Q: What surface of the target does the binder cover?

A: The target is a DUF2922 domain-containing protein from Clostridium bornimense. The binder, a nanobody, covers a largely hydrophobic patch between a helix and a strand, plus neighbouring loops. Nothing here is measured: structures and outcomes alike are predictions.

Q: Both chains are numbered sequentially, without an antibody numbering scheme.

Target: MAKTLQMSFITAAGSKVSMNVPNPKDSITEEEVKTFMNLVKDKNIVETKGGDIIAIDSAKIVETSTTSLNVL

Starting binder: EVQLVESGGGLVQPGGSLRLSCAASGSSIIYYIMAWYRQAPGKGRELVAGIDIFGRTEYADSVKGRFTISRDNAKNTLYLQMNSLRPEDTAVYYCAFREIQVDNDPAKDYWGQGTLVTVSS

Predicted starting complex, target first:
């Protein structure tokens, strides 16, 4: 199973942009993630198609599993 | 886009210490997963130590307890403190930065030029 930390932000254009970190450690905390997301928003040095990042939207850990079906 | 320059390599006797530096320019290091790799003559490149965006570290088994990866965000620099050096640590050491992935864009990797560490009596 693959895990990804997805951090979502709102741009000046009103769209959403995500920053994705693969294989986050199980010990990661909400406080660490929030601190990093605020640093990104406040430093505003990541260029996005929708302009500057103006707000934090959400963060989640996404875990994906895949089961192949035999259709051949 | 980030540019990386390694320094601090050299010739050292077994049991000695060196500190490698990887100075970054063109971007802040806070947005990168960072690592040191090494390549000994005739061998493949192997991971030595890594540090993620939260400051959490990992090490190859062969260097645990002897090497310490660290970063200084104010100096925009990644470090590798190498203690208790052994002849088998002889290699060219490279720093590597990987971008955080934005949306579905591929994360890019950036590499320094390498710095030679020779451990010999």

The first trial changes binder Ile100 to Ser and Asp103 to Gln, both in CDR3. Ile100 rests on target Met19, Asn20, Val21 and Phe36; Asp103 touches Val17 and hydrogen-bonds to Ser18 and Asn20. Does binding stay intact?

A: No, predicted binding is severely impaired. No reliable pose emerges, so new contacts are unknown, and either mutation could be responsible.

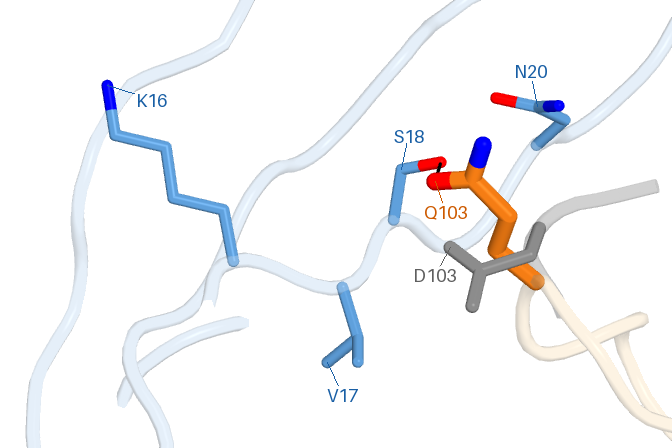
Asp103 to Gln near target Val17, Ser18 and Asn20, with the old side chain gray, the new one orange and target residues blue. Only one of the repeated predictions is pictured each time, with dashes for its possible hydrogen bonds; the text goes by what most predictions agree on, which may be fewer bonds.

Q: Would you expect Ile100 to Thr alone, at that same hydrophobic contact, to destabilise the complex?

A: Yes, it is likely destabilised. Again the pose is uncertain. Threonine is shorter and more polar, probably a poor match for target Met19, Val21 and Phe36.

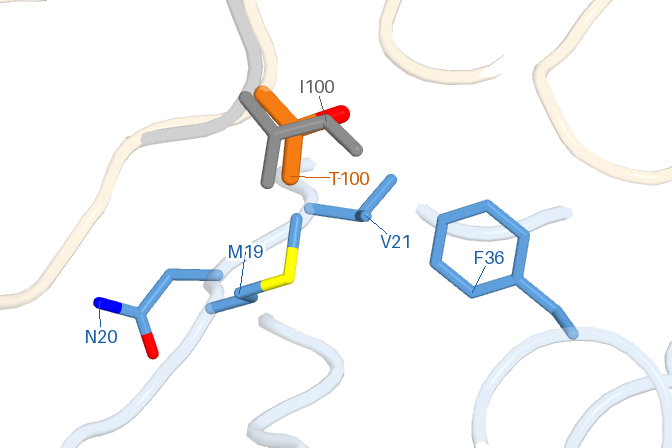
Ile100 to Thr beside target Met19, Val21 and Phe36.

Q: Next come Arg56 to Tyr and Ile100 to Gln. Arg56, in CDR2, touches target Lys25, hydrogen-bonds to Ser27 and forms a salt bridge with Glu32. The effect?

A: Negative, as modelled. Tyr56 touches Lys25 and hydrogen-bonds to Glu32, but Gln100 keeps only Met19, and Asp103 loses hydrogen bonds. Lost hydrophobic packing may contribute, though neither mutation is isolated.

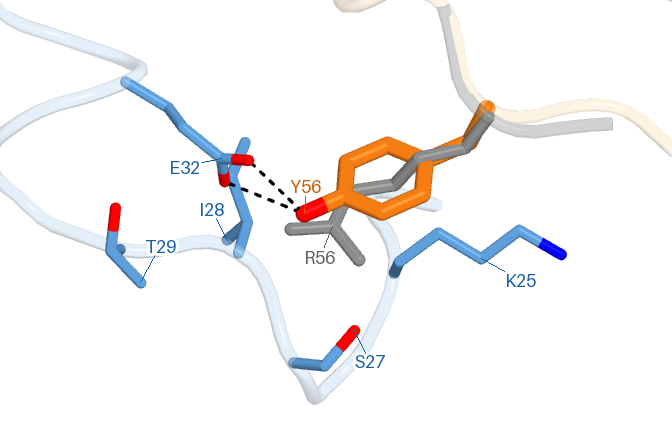
Arg56 to Tyr among target Lys25, Ser27 and Glu32.

Q: Claim: Arg56 to Leu with Gln101 to Ile makes a better binder. Gln101 pairs its backbone with target Asn20. Agree or disagree?

A: Disagree; it is predicted to bind far worse, with no dependable pose. Leucine cannot reproduce arginine's polar bonds, which may be part of the cause. The starting sequence remains the working design.

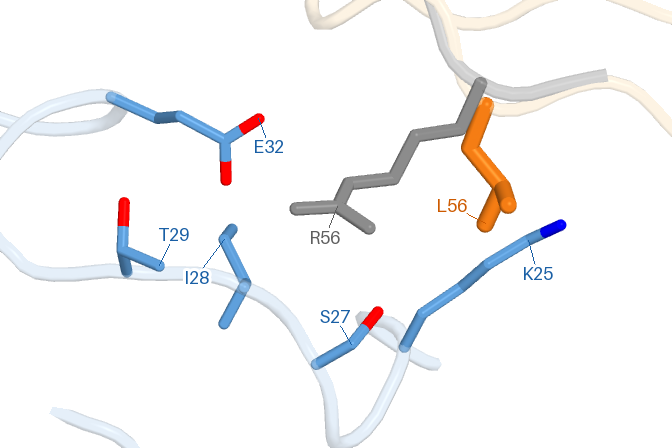
Arg56 to Leu, overlaid on the earlier pose, near target Lys25, Ser27 and Glu32.

Q: Binder Ile53, in CDR2, leans on target Phe36. Should Ile53 to Val go into affinity maturation?

A: Optional; predicted binding seems unaffected, and it is not adopted here. Valine still reaches Phe36, so the extra carbon appears dispensable.

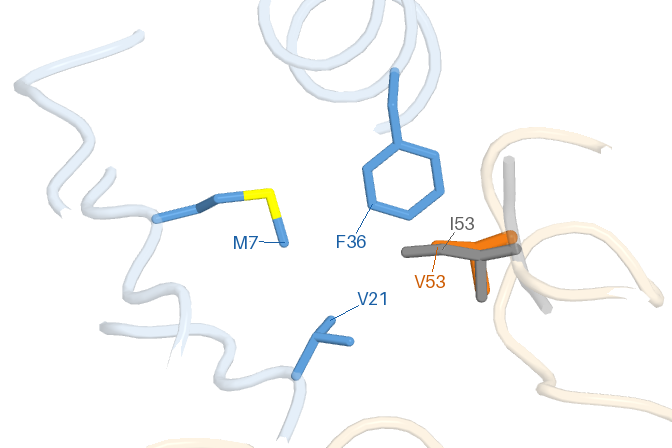
Ile53 to Val near target Met7, Val21 and Phe36.

Q: Does Arg56 to His, replacing the partner of target Lys25, Ser27 and Glu32, tend to improve or spoil binding?

A: It improves predicted binding and enters the working design. His56 gives up Ser27 and the salt bridge, but lies against Lys25 and Ile28 and hydrogen-bonds to Glu32. A compact ring may fit this loop well while avoiding a full positive charge beside Lys25.

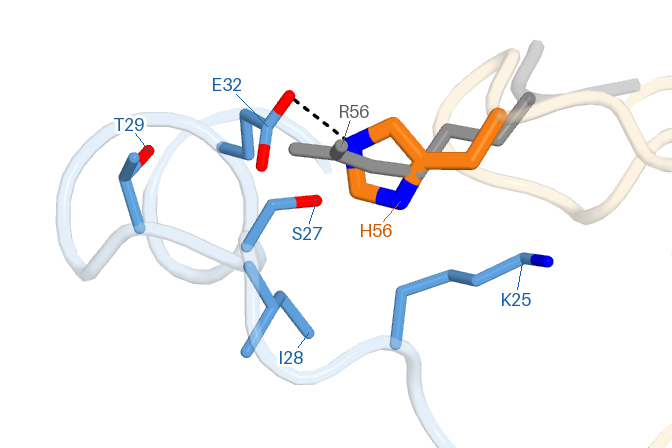
Arg56 to His among target Lys25, Ile28 and Glu32.

Q: Now Ile33 to Phe, in CDR1, and Gln101 to Leu. Ile33 grazes target Val21 and Pro22, and Gln101 pairs with Asn20. Does binding survive intact?

A: No, the prediction is weaker binding. Phe33 meets Val21, and Leu101 touches Asn20 and keeps the backbone bond, while Ile100 loses Asn20. These small shifts don't clearly explain the decline.

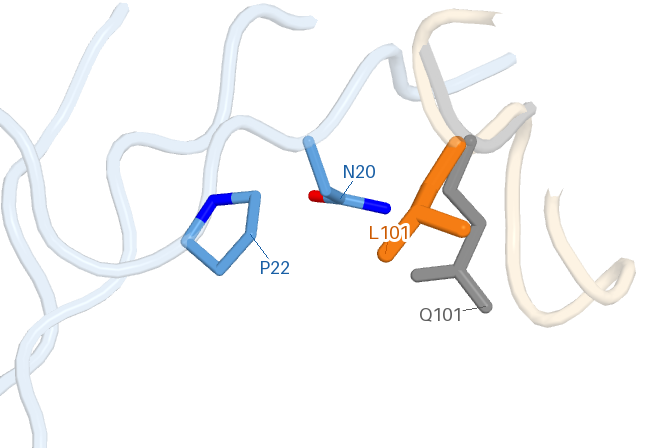
Gln101 to Leu beside target Asn20 and Pro22.

Q: Binder Phe54 nestles among target Leu5, Ile28, Glu32, Val33 and Phe36. Would Phe54 to Leu destabilise the complex?

A: Yes, that is the expected result. Leucine keeps the other contacts but misses Leu5, and binder Ile53 picking up Val21 does not compensate. The pocket probably needs the ring's full reach.

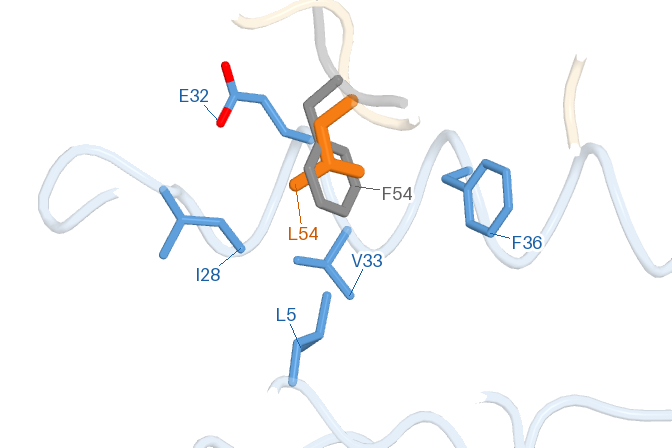
Phe54 to Leu among target Leu5, Ile28, Val33 and Phe36.

Q: Binder Glu58 forms a salt bridge with target Lys25. What does Glu58 to Asp do?

A: Neutral, by prediction, so Glu58 stays. The shorter aspartate hardly reaches Lys25, suggesting that this bridge contributes little.

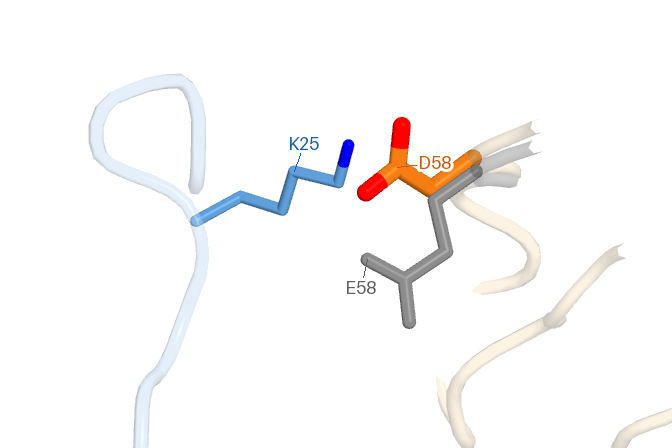
Glu58 to Asp near target Lys25.

Q: Claim: Ile53 to Val, against target Phe36 as before but now alongside His56, beats the working design. Agree?

A: Agree, it is predicted to bind better, and Val53 is carried forward. It still touches Phe36, so the contacts don't explain the gain. The same mutation was neutral with Arg56, so its value may depend on its neighbours.

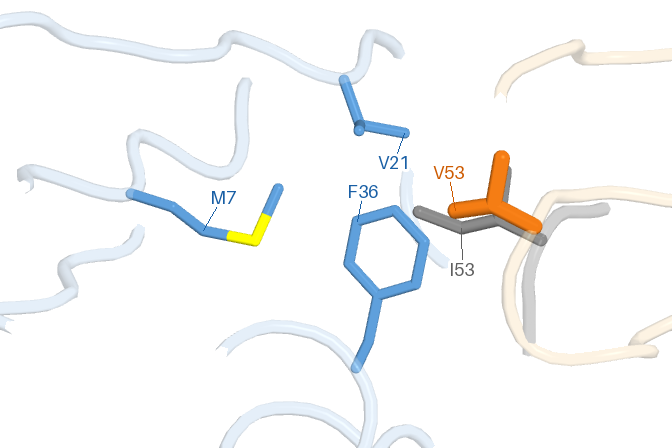
Ile53 to Val beside target Val21 and Phe36.

Q: Should Phe54 to Tyr with His56 to Lys go into affinity maturation? Phe54 fills the pocket reaching target Leu5, and His56 contacts Lys25, Ile28 and Glu32.

A: No; the pair seems to undermine predicted binding badly, leaving no trustworthy pose. A hydroxyl in a greasy pocket and a positive charge near Lys25 are both plausible causes.

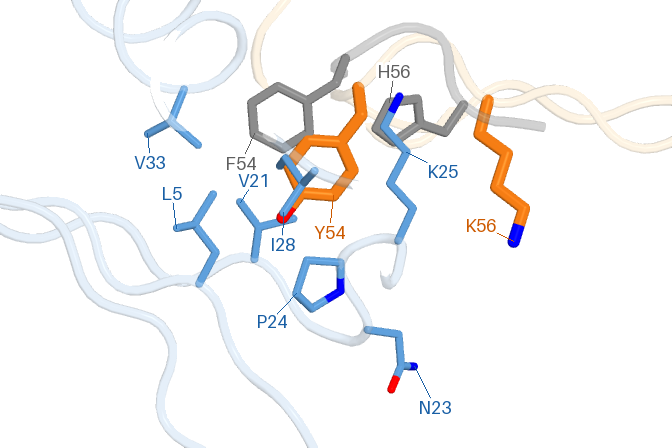
Phe54 to Tyr and His56 to Lys near target Leu5, Lys25, Ile28 and Val33.

Q: Binder Ile30 touches target Leu39, and Val102 skims Val17, Ser18 and Met19. Do Ile30 to Val and Val102 to Phe together improve or spoil binding?

A: They spoil it greatly in the prediction. Val30 keeps Leu39, and Phe102 spreads over target Phe9, Val17, Ser18, Met19, Val46, Thr48 and Ile53. However, Ile100 loses Asn20 and Phe36, and Tyr31 trades Val46 for Leu39. The bulky ring may push its neighbours out of place, so added contacts need not help.

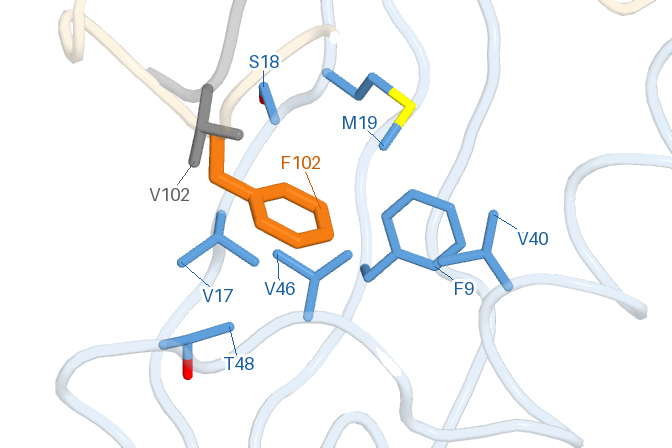
Val102 to Phe among target Phe9, Val17, Met19 and Val46.

Q: Next are Val53 to Ile, at target Phe36, and His56 to Asn, at Lys25, Ile28 and Glu32. Is binding left intact?

A: No, modelled binding is impaired. Ile53 retains Phe36, but Asn56 keeps only Lys25, and Gln101 loses a hydrogen bond to Asn20. Undoing Val53 and losing histidine's contacts could both matter.

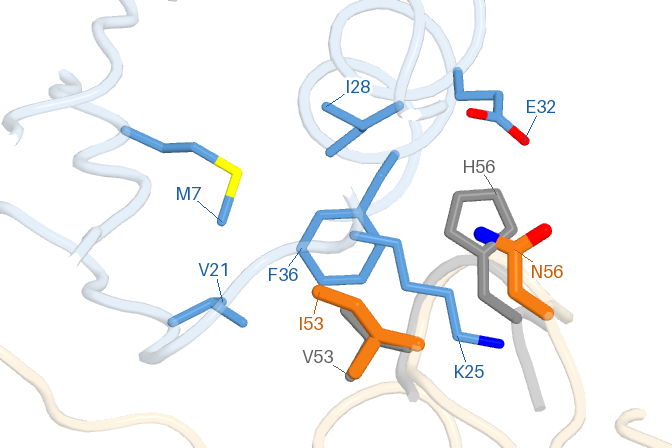
Val53 to Ile and His56 to Asn near target Lys25, Ile28, Glu32 and Phe36.

Q: Binder Tyr31, in CDR1, lies on target Val40, Ile45 and Val46. Would you expect Tyr31 to Leu to destabilise the complex?

A: No, stability likely stays the same, and it is not adopted. Leu31 holds Ile45 and Val46, and Ile30 gains Ile45. This patch seems to need hydrophobic contact more than tyrosine's hydroxyl.

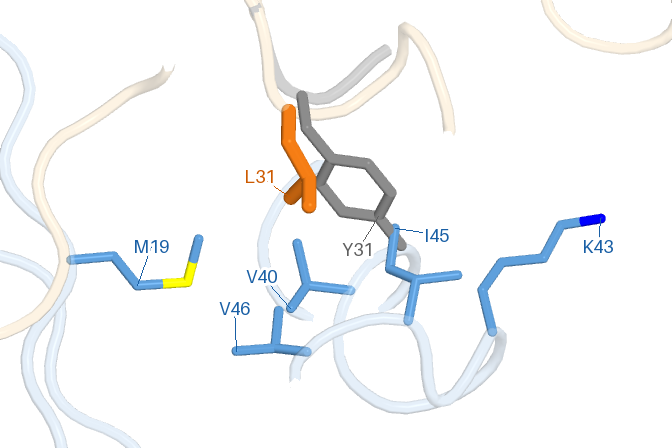
Tyr31 to Leu near target Val40, Ile45 and Val46.

Q: Ile100 still contacts target Met19, Asn20, Val21 and Phe36. How does Ile100 to Thr fare in the present working design?

A: Negative, the prediction says. This time there is a pose, in which Thr100 retains only Met19. That supports the idea that a larger nonpolar side chain is needed to bridge strand and helix.

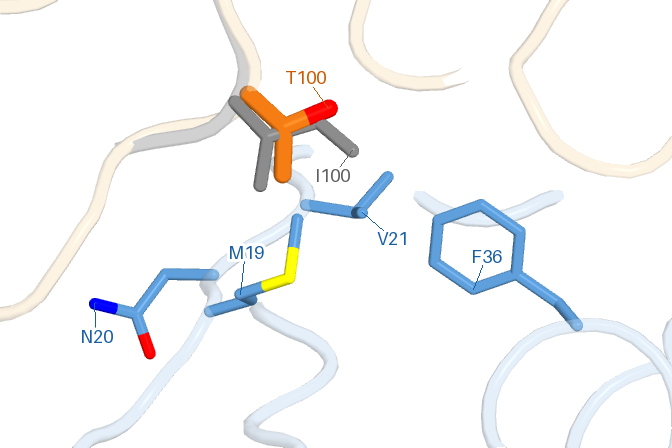
Ile100 to Thr near target Met19, Asn20, Val21 and Phe36.

Q: Claim: Gln101 to Val with Asp103 to Trp binds better. Gln101 now bonds to target Asn20 through backbone and side chain, and Asp103 bonds to Ser18 and Asn20. Agree or disagree?

A: Disagree; computed binding is far worse, and no convincing pose is found. Both mutations remove side-chain hydrogen bonds along the target's strand, a likely but unproven cause.

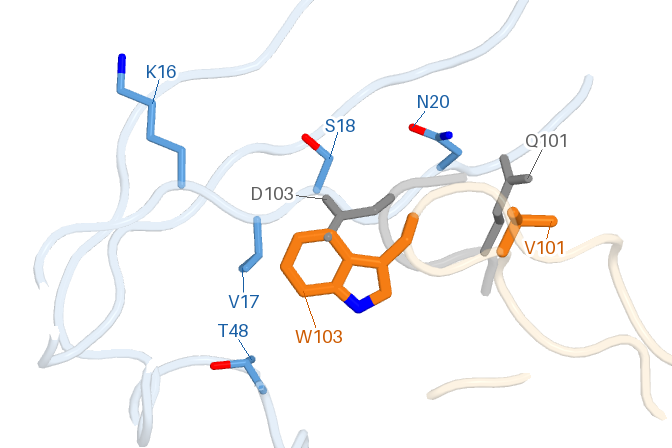
Gln101 to Val and Asp103 to Trp along target Val17, Ser18 and Asn20.

Q: Should Val102 to Gly with Asp103 to Ser go into affinity maturation? Both sit along target Val17 and Ser18, Val102 loosely and Asp103 with hydrogen bonds.

A: No; predicted binding falls sharply. Ser103 merely brushes Asn20. Gly102 takes over the backbone pairing with Ser18, and Ile100 replaces Gln101 in pairing with Asn20. CDR3 appears to slip along the strand, perhaps through added flexibility or the lost aspartate.

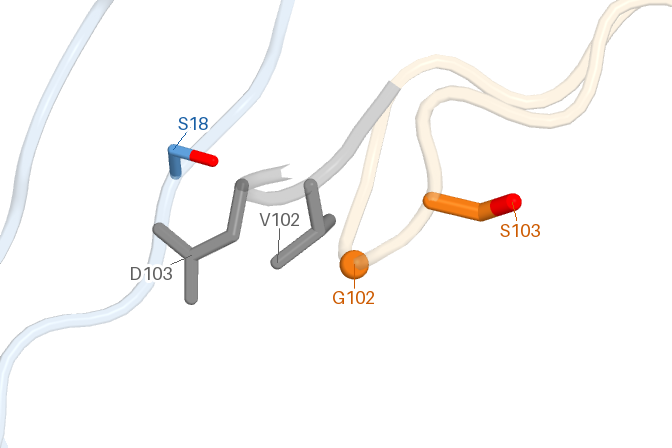
Val102 to Gly and Asp103 to Ser near target Ser18, with the old binder overlaid on the new pose.

Q: Do Ile30 to Leu and Tyr31 to Phe improve or spoil binding? Ile30 touches target Leu39, and Tyr31 covers Val40, Ile45 and Val46.

A: They improve predicted binding, and both join the working design. Leu30 keeps Leu39, Phe31 contacts Phe36, Leu39, Val40, Lys43 and Ile45, and Val102 picks up Val46. Without its hydroxyl the ring may settle closer to the helix, though the credit cannot be divided.

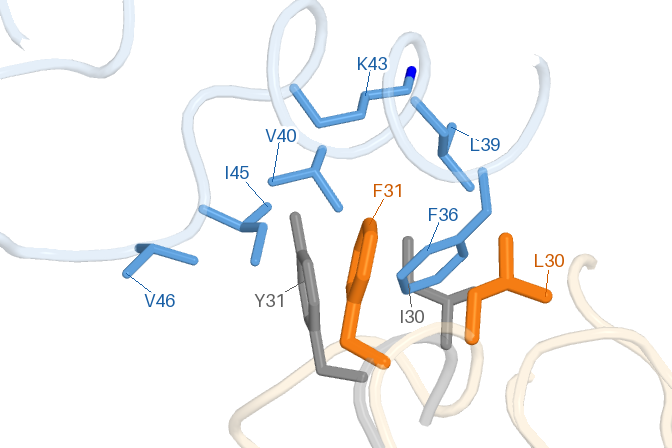
Ile30 to Leu and Tyr31 to Phe against target Phe36, Leu39, Val40, Lys43 and Ile45.

Q: Binder Leu30 rests on target Leu39. Does Leu30 to Gln leave binding intact?

A: Yes, it is essentially untouched in the prediction, and Leu30 stays. Glutamine also reaches Leu39, suggesting a tolerant position at the rim.

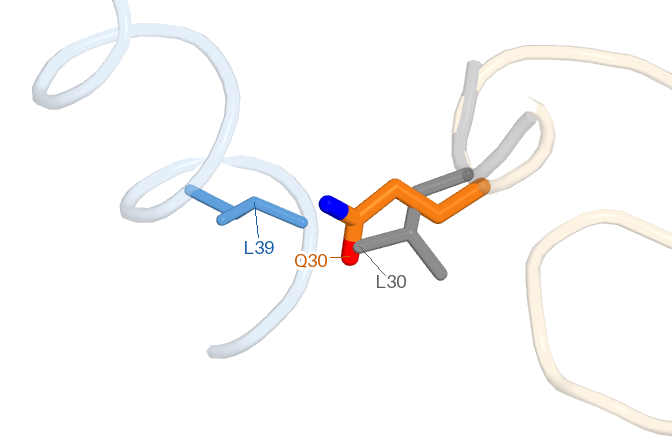
Leu30 to Gln beside target Leu39.

Q: Which design is best overall?

A: The one carrying Ile30 to Leu, Tyr31 to Phe, Ile53 to Val and Arg56 to His. It is predicted to bind far better than the start, with moderate confidence in the modelled interface.

Final binder: EVQLVESGGGLVQPGGSLRLSCAASGSSILFYIMAWYRQAPGKGRELVAGIDVFGHTEYADSVKGRFTISRDNAKNTLYLQMNSLRPEDTAVYYCAFREIQVDNDPAKDYWGQGTLVTVSS

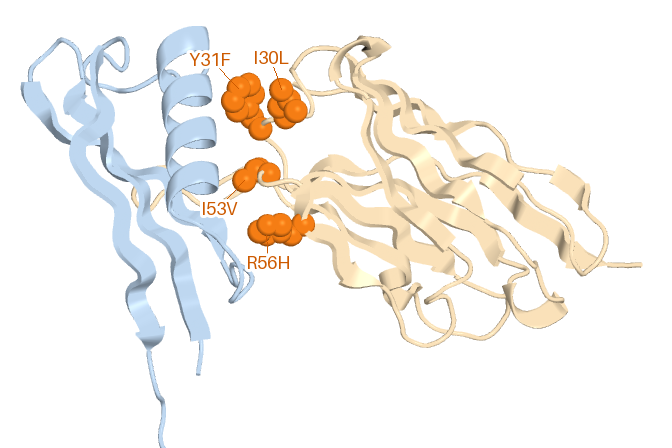
The final complex, with the target pale blue, the binder pale orange and side chains that differ from the start as orange spheres.

Q: What does this target want from a binder?

A: The predictions favor well-fitted hydrophobic side chains around target Phe36: binder Phe54 reaching into the pocket at Leu5, Ile100 spanning strand and helix, a compact Val53, and Phe31 along the helix. At binder position 56 they favor histidine, which combines packing with a hydrogen bond to target Glu32. They also favor keeping Gln101, Val102 and Asp103 aligned along target Ser18 and Asn20, although these were only changed in pairs of mutations. Binder positions 30 and 58 look more forgiving.

They argue against polar residues at binder position 100 and a smaller side chain at 54. More tentatively, they warn against a large ring or glycine at 102 and against giving up Asp103.